The target is a PaREP1 domain-containing protein from Pyrobaculum, or possibly one domain of it. Its binding site spans helices and adjoining loops, where aromatic and aliphatic side chains lie among charged ones.

Target sequence: MSLDEKKLYVQGYGVLVAIRQLARLLSTPAKVGFYISVPDVLEIAESLGVPAMPRNDRQWFFEEVMKAALDMEKLDAFLEELTKLIDERAREVATYVNRYPRAGEYLRWSLERVEELKKRIRETARIYQGFLRLKKEYSQPR

The binder is a helical minibinder of 70 residues that faces the target with its second and third helices.

Starting sequence: MVTAEQVEEAVEDFYEPRYADPETAAERRAIEEQLRKALIVLLELAERTDDPDLQSALKKAIRSWVLRRN

A model of the two together, with the target as the first chain:
């Protein structure tokens, strides 16, 4: 295996690690400030033509869908749709926070946690883009 | 008058198993609308009440909606 092939392999493994870490976070509602369901992610996968088999293990399912999207070179499209879902949910919660001055404070923590989730999604996207750049460089004739 | 115990019993519906796995897109949308209506009722009650036991139960119920939304 050439040094260039080793670099590509290492960067590809880094994408898989990032996917696993993101799947764990997505399956932990207390950390991200709202619940992301299996049907939520299944709908994204279906809209992109990514094969998905729903299961009760949400963390496992989220990781498998993102790996399938990666294999189809649709991981960045998947992460964009995931961000849209998260933004839609945050806007809904923000509406309640603004409409109900006292009761809405019970939901403000959710808006604060969403920003950390979005940061993690952007980081996963950057790692994937780094992998794509290496893949193009090493597959192109000089 | 709505009591804390009544709120706690009504919240059990948020965890109804068929709400977690709807059979059709239309069924899923109907469940989401039902849960959204329930959240608005809880928020309106929590906005107006000064009863601390009811406030505590409503806080838990409102947070449960966010953590278990289908």
């Amino acid at each position: 295996m050439s040094l260039d092939e080793k670099k590509l392999y290492v960067q590809g493994y880094g994408v898989l690690v990032a996917i696993r870490q993101l799947a764990r976070l997505l399956s932990t509602p207390a950390k991200v400030g709202f619940y992301i369901s299996v049907p939520d992610v299944l709908e994204i996968a279906e809209s992109l033509g990514v094969p998905a088999m729903p299961r009760n293990d949400r963390q496992w399912f989220f990781e498998e869908v993102m790996k399938a999207a990666l294999d189809m070179e649709k991981l960045d499209a998947f992460l964009e749709e995931l961000t849209k879902l998260i933004d839609e949910r945050a806007r809904e919660v923000a509406t309640y926070v603004n409409r109900y001055p006292r009761a809405g404070e019970y939901l403000r923590w959710s808006l604060e946690r969403v920003e950390e989730l979005k940061k993690r999604i952007r980081e996963t996207a950057r790692i994937y883009q780094g992998f794509l750049r290496l893949k193009k460089e090493y597959s192109q004739p000089r | 008058m709505v009591t804390a115990e009544q709120v706690e019993e009504a919240v059990e519906d948020f965890y109804e198993p068929r709400y977690a796995d709807p059979e059709t897109a239309a069924e899923r949308r109907a469940i989401e609308e039902q849960l959204r209506k329930a959240l608005i009722v809880l928020l309106e009650l929590a906005e107006r009440t000064d009863d601390p036991d009811l406030q505590s139960a409503l806080k838990k119920a409102i947070r449960s909606w966010v953590l278990r939304r289908n």

All structures and outcomes here are computed, so better and worse refer to predictions and not to measured affinities. Each variant is built on, and compared with, the best design so far, called the reference. At first this is the starting design.

## Variant 1: L43Y and R69K

Carrying L43Y and R69K, the binder is predicted to bind far worse than the reference. Binder Leu43, in helix 2, rests against target Tyr96, Tyr100 and Ala103, while Arg69, in the binder's terminal loop, forms a salt bridge with target Glu92. The variant cannot be placed reliably, so its contacts are unknown. Tyrosine may be too bulky for the leucine's niche, but the two changes cannot be separated. Neither is kept.

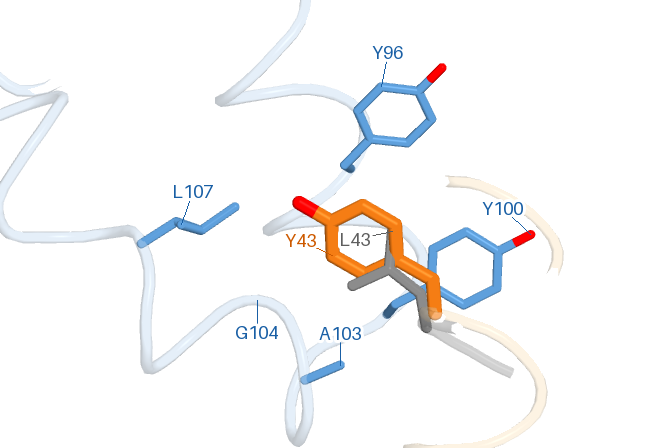
L43Y among target Tyr96, Tyr100 and Ala103, with the old side chain in gray, the new one in orange and target residues in blue. Each close-up shows one of several predicted models, with close polar atoms joined by dashes; the text counts only contacts that most of the models share.

## Variant 2: R69M

Relative to the reference, R69M makes the modelled interaction neither stronger nor weaker. Binder Arg69 pairs with target Glu92 but also lies against the like-charged target Arg89. Methionine only grazes target Tyr35 and Arg89, and binder Asp21 picks up contacts with target Tyr35 and Val38. Losing an attraction and a repulsion together may roughly cancel out. The reference stands.

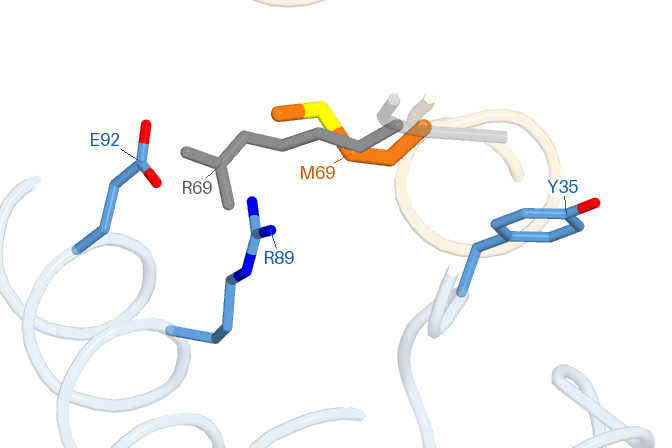
R69M beside target Tyr35, Arg89 and Glu92.

## Variant 3: E47F

In terms of predicted binding, E47F is a large step backward. Binder Glu47, in helix 2, lies against target Tyr100 and Arg102 and hydrogen-bonds to the backbone of target Arg102 and Ala103. These two residues begin a helix, where exposed backbone NH groups suit a carboxylate. Phenylalanine cannot supply such bonds, which may be why no dependable binding geometry emerges. Glu47 stays.

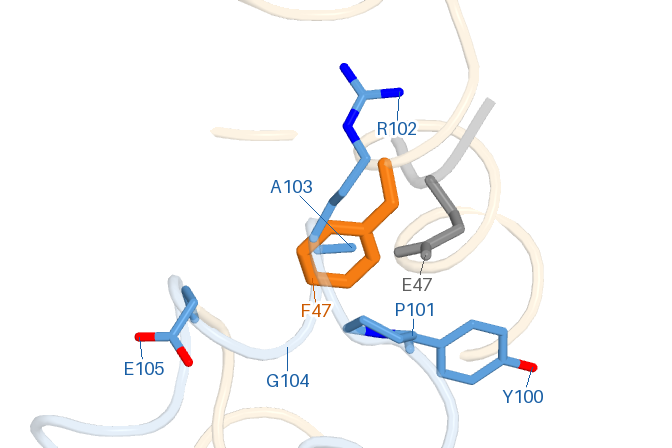
E47F, with the variant superimposed on the earlier design's pose, near target Tyr100, Arg102 and Ala103.

## Variant 4: L43H and Q55L

Following L43H and Q55L, the complex is predicted to be far less stable. Binder Gln55, in helix 3, only brushes target Arg102 and Tyr106, whereas binder Leu43 is well seated against target Tyr96, Tyr100 and Ala103. A polar ring in that nonpolar niche is the likelier cause, though the paired changes and an uncertain pose leave this open. Both are discarded.

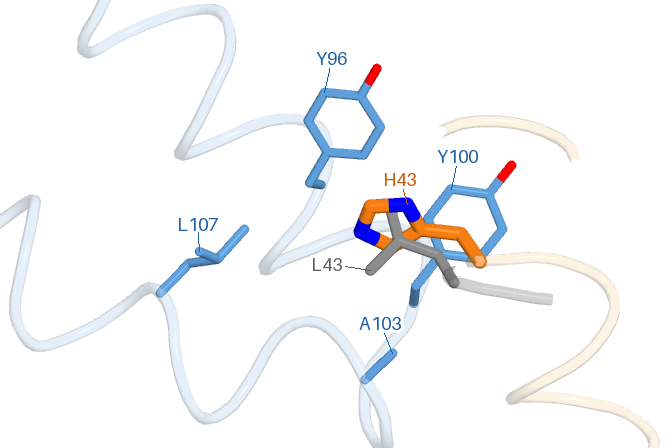
L43H near target Tyr96, Tyr100, Ala103 and Leu107.

## Variant 5: L43I

Carrying L43I, the binder is expected to bind worse than the reference. Isoleucine still meets target Tyr96 and Tyr100 but no longer reaches Ala103, and binder Arg69 loses its salt bridge to target Glu92. Leucine and isoleucine are equally large and differ in where they branch, so shape appears to matter here as well as hydrophobicity. Leu43 is retained.

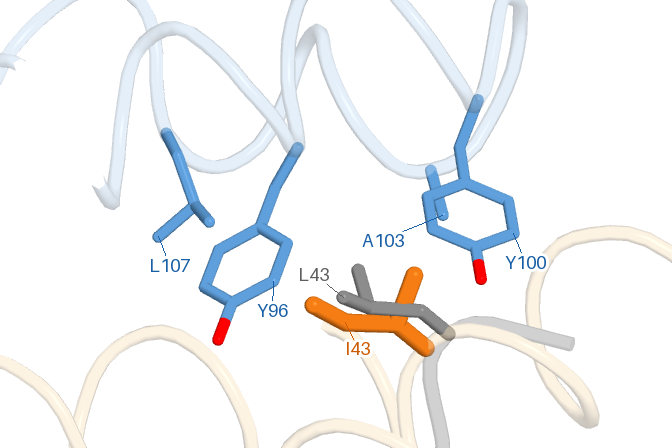
L43I with target Tyr96, Tyr100 and Ala103.

## Variant 6: E44V and E47D

Relative to the reference, E44V and E47D make the predicted interaction weaker. In binder helix 2, Val44 leans on target Tyr100 as the glutamate does. Asp47 preserves the hydrogen bonds to the target backbone but stops packing against target Arg102. Its shorter reach is a plausible cause, although the valine may contribute. The reference is unchanged.

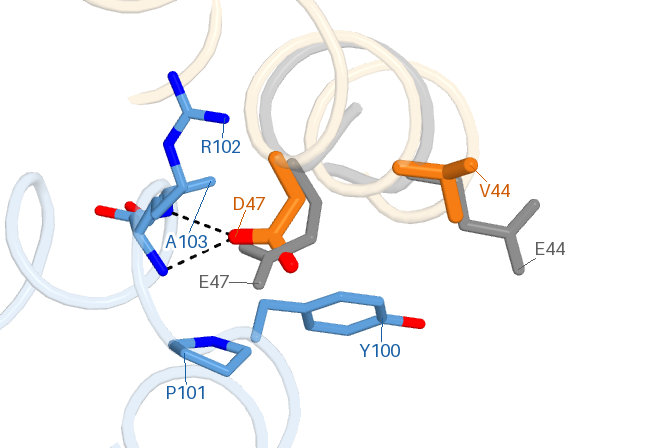
E47D and E44V beside target Tyr100, Arg102 and Ala103.

## Variant 7: R28N

In terms of computed binding, R28N is a step backward. Binder Arg28, in helix 2, covers target Pro39 and forms salt bridges with target Asp40 and Glu43. The short, neutral asparagine loses these bridges and scarcely reaches Pro39. New contacts from binder Tyr19 to target Arg55 and Asn56 apparently do not compensate, and Arg28 stays.

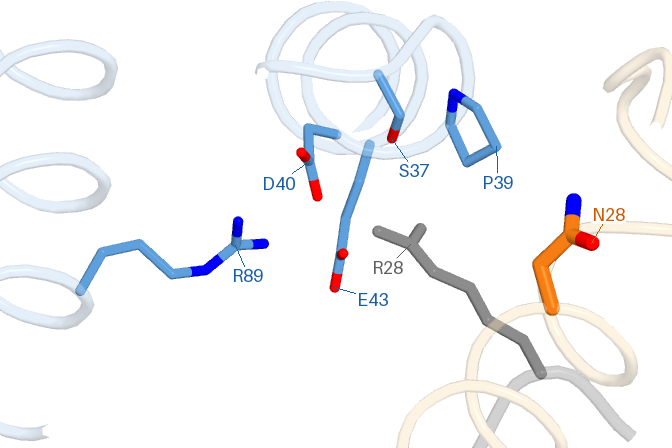
R28N near target Pro39, Asp40 and Glu43.

## Variant 8: R68Y

Following R68Y, the modelled complex is more stable. In the binder's terminal loop, both the old and new residues only skim target Tyr35, so direct contact does not explain the gain. Elsewhere, binder Gln55 settles against target Tyr106, binder Trp65 meets target Tyr96, and binder Arg63 gains a backbone hydrogen bond to target Trp109. Binder Arg69 loses its charge interactions with target Arg89 and Glu92. The benefit may come indirectly, from how helix 3 sits. This variant becomes the reference.

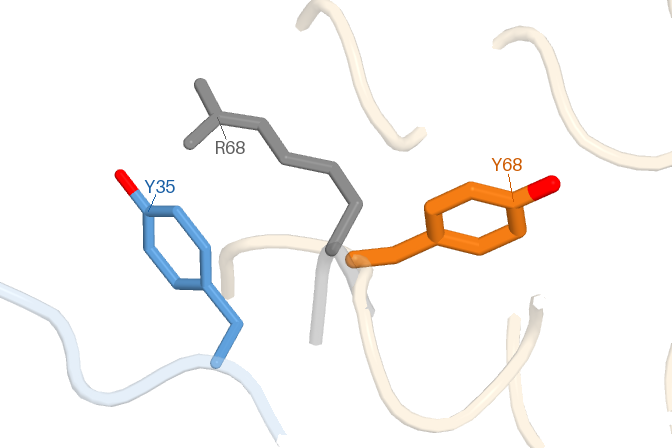
R68Y beside target Tyr35.

## Variant 9: V66P and N70F

Carrying V66P and N70F, the binder is predicted to bind much like the reference. Binder Val66, late in helix 3, nestles against target Gly33, Phe34, Trp109 and Ser110. Proline, also compact and nonpolar, trades Gly33 for target Leu107 and keeps the main-chain hydrogen bond with target Tyr35. Binder residue 70 remains peripheral. A new salt bridge from binder Glu32 to target Arg89 may offset lost packing between binder Trp65 and target Tyr96. The pair is not adopted.

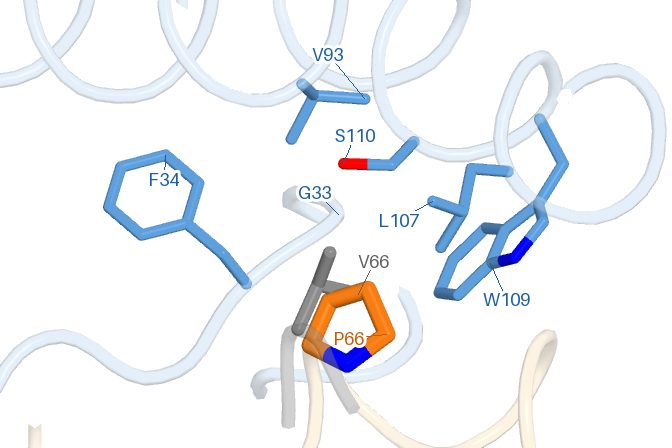
V66P among target Phe34, Leu107, Trp109 and Ser110.

## Variant 10: Q55L and V66L

Relative to the reference, Q55L and V66L weaken the computed interaction. Binder Gln55 both packs against and hydrogen-bonds to target Tyr106; leucine cannot make that bond and hardly meets the ring. Binder Leu66 exchanges target Gly33 for Leu107. The binder also loses the Arg63 hydrogen bond to target Trp109 and the Trp65 contact with target Tyr96. Either change could be unsettling helix 3, and neither is kept.

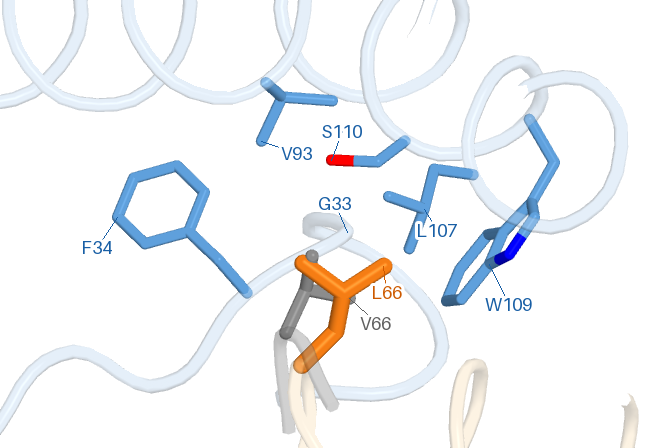
V66L near target Gly33, Phe34, Leu107 and Trp109.

## Variant 11: V66Y and L67Y

In terms of predicted binding, V66Y with L67Y is a step back from the reference. Binder Tyr66 keeps target Phe34 but leaves Gly33, Trp109 and Ser110 for Val93 and Leu107. Binder Tyr67 adds target Ala30 to the leucine's partners, Pro29 and Trp109. The helix 3 contacts that arrived with R68Y disappear, suggesting that the larger rings displace the helix. Both changes are dropped.

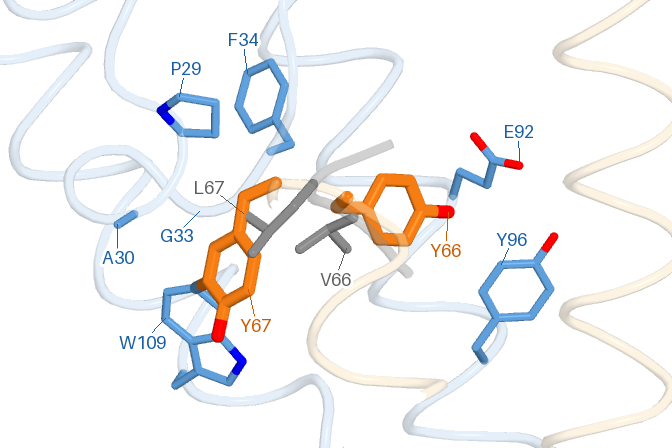
V66Y and L67Y with target Pro29, Ala30, Phe34 and Trp109.

## Variant 12: K59V and N70A

Following K59V and N70A, the complex is expected to be much less stable. Binder Val59, in helix 3, still touches target Tyr106 as lysine does, and the terminal Ala70 now meets target Phe34. However, binder Gln55, Ile62 and Arg63 all lose their packing against Tyr106. Loosening around this ring may outweigh new salt bridges from helix 2, though neither change is tested alone. The reference holds.

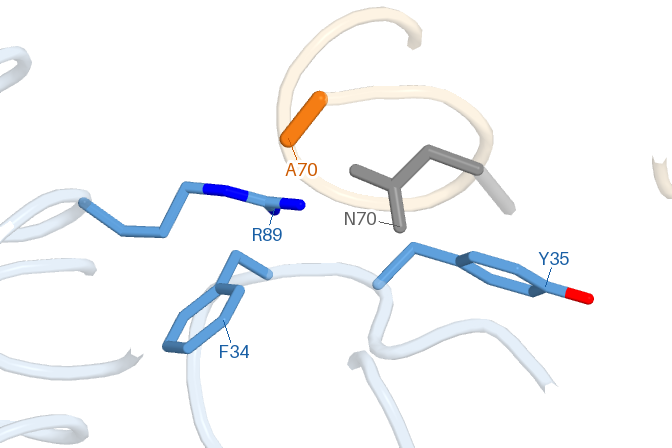
N70A near target Phe34, Tyr35 and Arg89, with the old binder superimposed on the new pose.

## Variant 13: E44D and A57L

Carrying E44D and A57L, the binder is predicted to bind better than the reference. Binder Asp44 largely withdraws from target Tyr100, and position 57, in helix 3, has no persistent target contact as either residue. Binder Trp65 gains packing against target Glu92 and Leu107, while binder Arg28 loses its salt bridges and Gln55 its packing against target Tyr106. These contacts give no clear explanation, though leucine might help the binder's own helices pack. Both changes enter the reference.

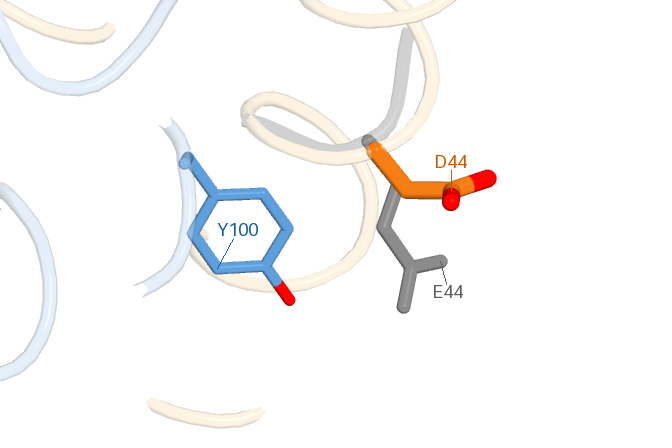
E44D beside target Tyr100.

## Variant 14: D50S

Relative to the reference, D50S leaves the predicted interaction about as strong. Binder Asp50, in the loop between helices 2 and 3, forms a salt bridge with target Arg102, which serine only brushes. The bridge seems to add little, as is common for charge pairs exposed to water. The reference keeps Asp50.

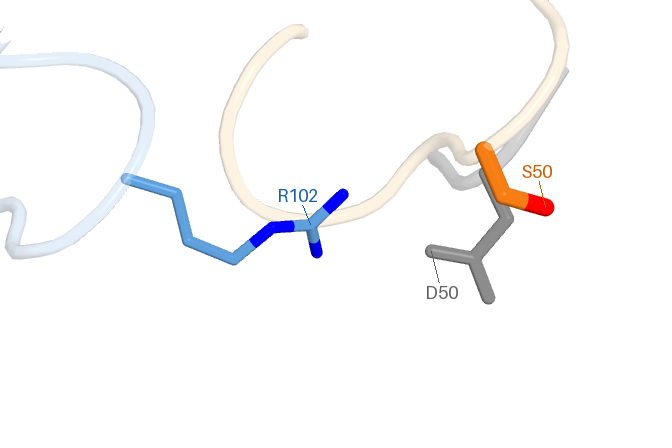
D50S beside target Arg102.

## Variant 15: W65Y and V66P

In terms of modelled binding, W65Y with V66P is an improvement. Binder Trp65, in helix 3, lies against target Glu92, Tyr96 and Leu107. Tyrosine keeps only Glu92 but adds a hydrogen bond to it, a natural pairing of hydroxyl and carboxylate. Binder Pro66 again swaps target Gly33 for Leu107. Binder Gln55 regains its packing against target Tyr106, while binder Arg36 loses its salt bridge to Glu92. Proline brought no gain alongside N70F, which hints at a role for Tyr65, but the backgrounds differ. Both changes are carried forward.

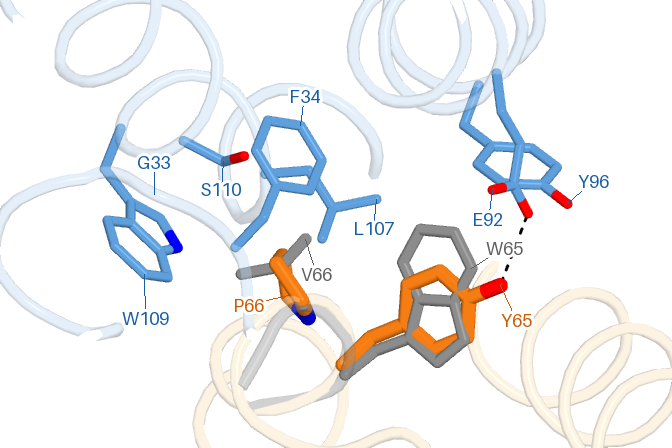
V66P and W65Y among target Phe34, Glu92, Tyr96, Leu107 and Trp109.

## Variant 16: E47D and P66E

Following E47D and P66E, the computed complex is far less stable. Binder Asp47 again keeps its hydrogen bonds but loses packing against target Arg102. Binder Glu66 touches target Phe34 and Val93, gives up Leu107, Trp109 and Ser110, and brings a negative charge close to target Glu92. Lost nonpolar contact and repulsion probably add to any cost of shortening residue 47. Neither change is kept.

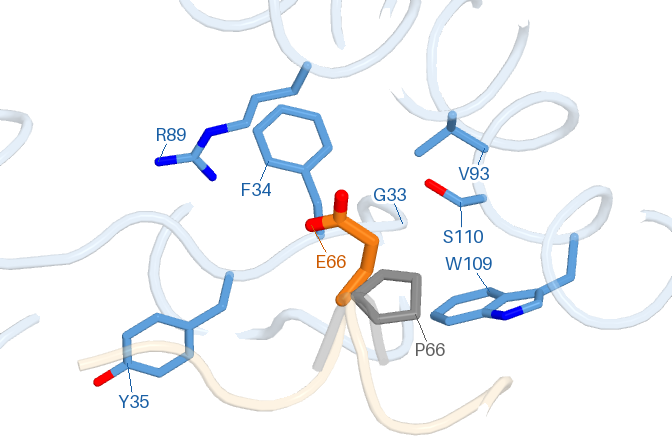
P66E near target Phe34, Val93, Trp109 and Ser110.

## The resulting design

The best design is variant 15, which carries E44D, A57L, W65Y, V66P and R68Y. It is predicted to bind far better than the starting design, and its interface is modelled with confidence.

Final sequence: MVTAEQVEEAVEDFYEPRYADPETAAERRAIEEQLRKALIVLLDLAERTDDPDLQSLLKKAIRSYPLYRN

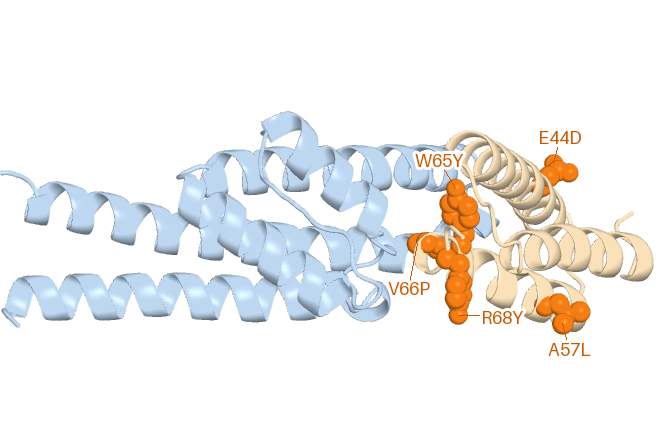
The whole final complex, with the target in pale blue, the binder in pale orange and side chains that differ from the start as orange spheres.

On binder helix 2, the predictions favor leucine at 43, fitted against target Tyr96, Tyr100 and Ala103, and glutamate at 47, bonded to the backbone of target Arg102 and Ala103. Every variant replacing either fares worse, even with a close chemical relative. Arginine is preferred to asparagine at binder position 28, although its salt bridges do not persist.

On helix 3, the favored design surrounds target Tyr106 with binder Gln55, Lys59, Ile62 and Arg63, and meets target Trp109 with binder Arg63, Pro66 and Leu67. Binder position 66 appears to suit a compact nonpolar residue, valine or proline, and the best design pairs proline with a tyrosine at 65 that hydrogen-bonds to target Glu92. Tyrosine is also favored over arginine at 68, despite little direct contact.

The predictions argue against rings at binder positions 43 and 47, larger or acidic residues at 66, and combinations that strip the packing around target Tyr106, though much of this evidence comes from paired changes. The loop salt bridges from binder positions 50 and 69 look dispensable, so close fit against the target's aromatic residues and hydrogen bonds to its backbone appear to matter more.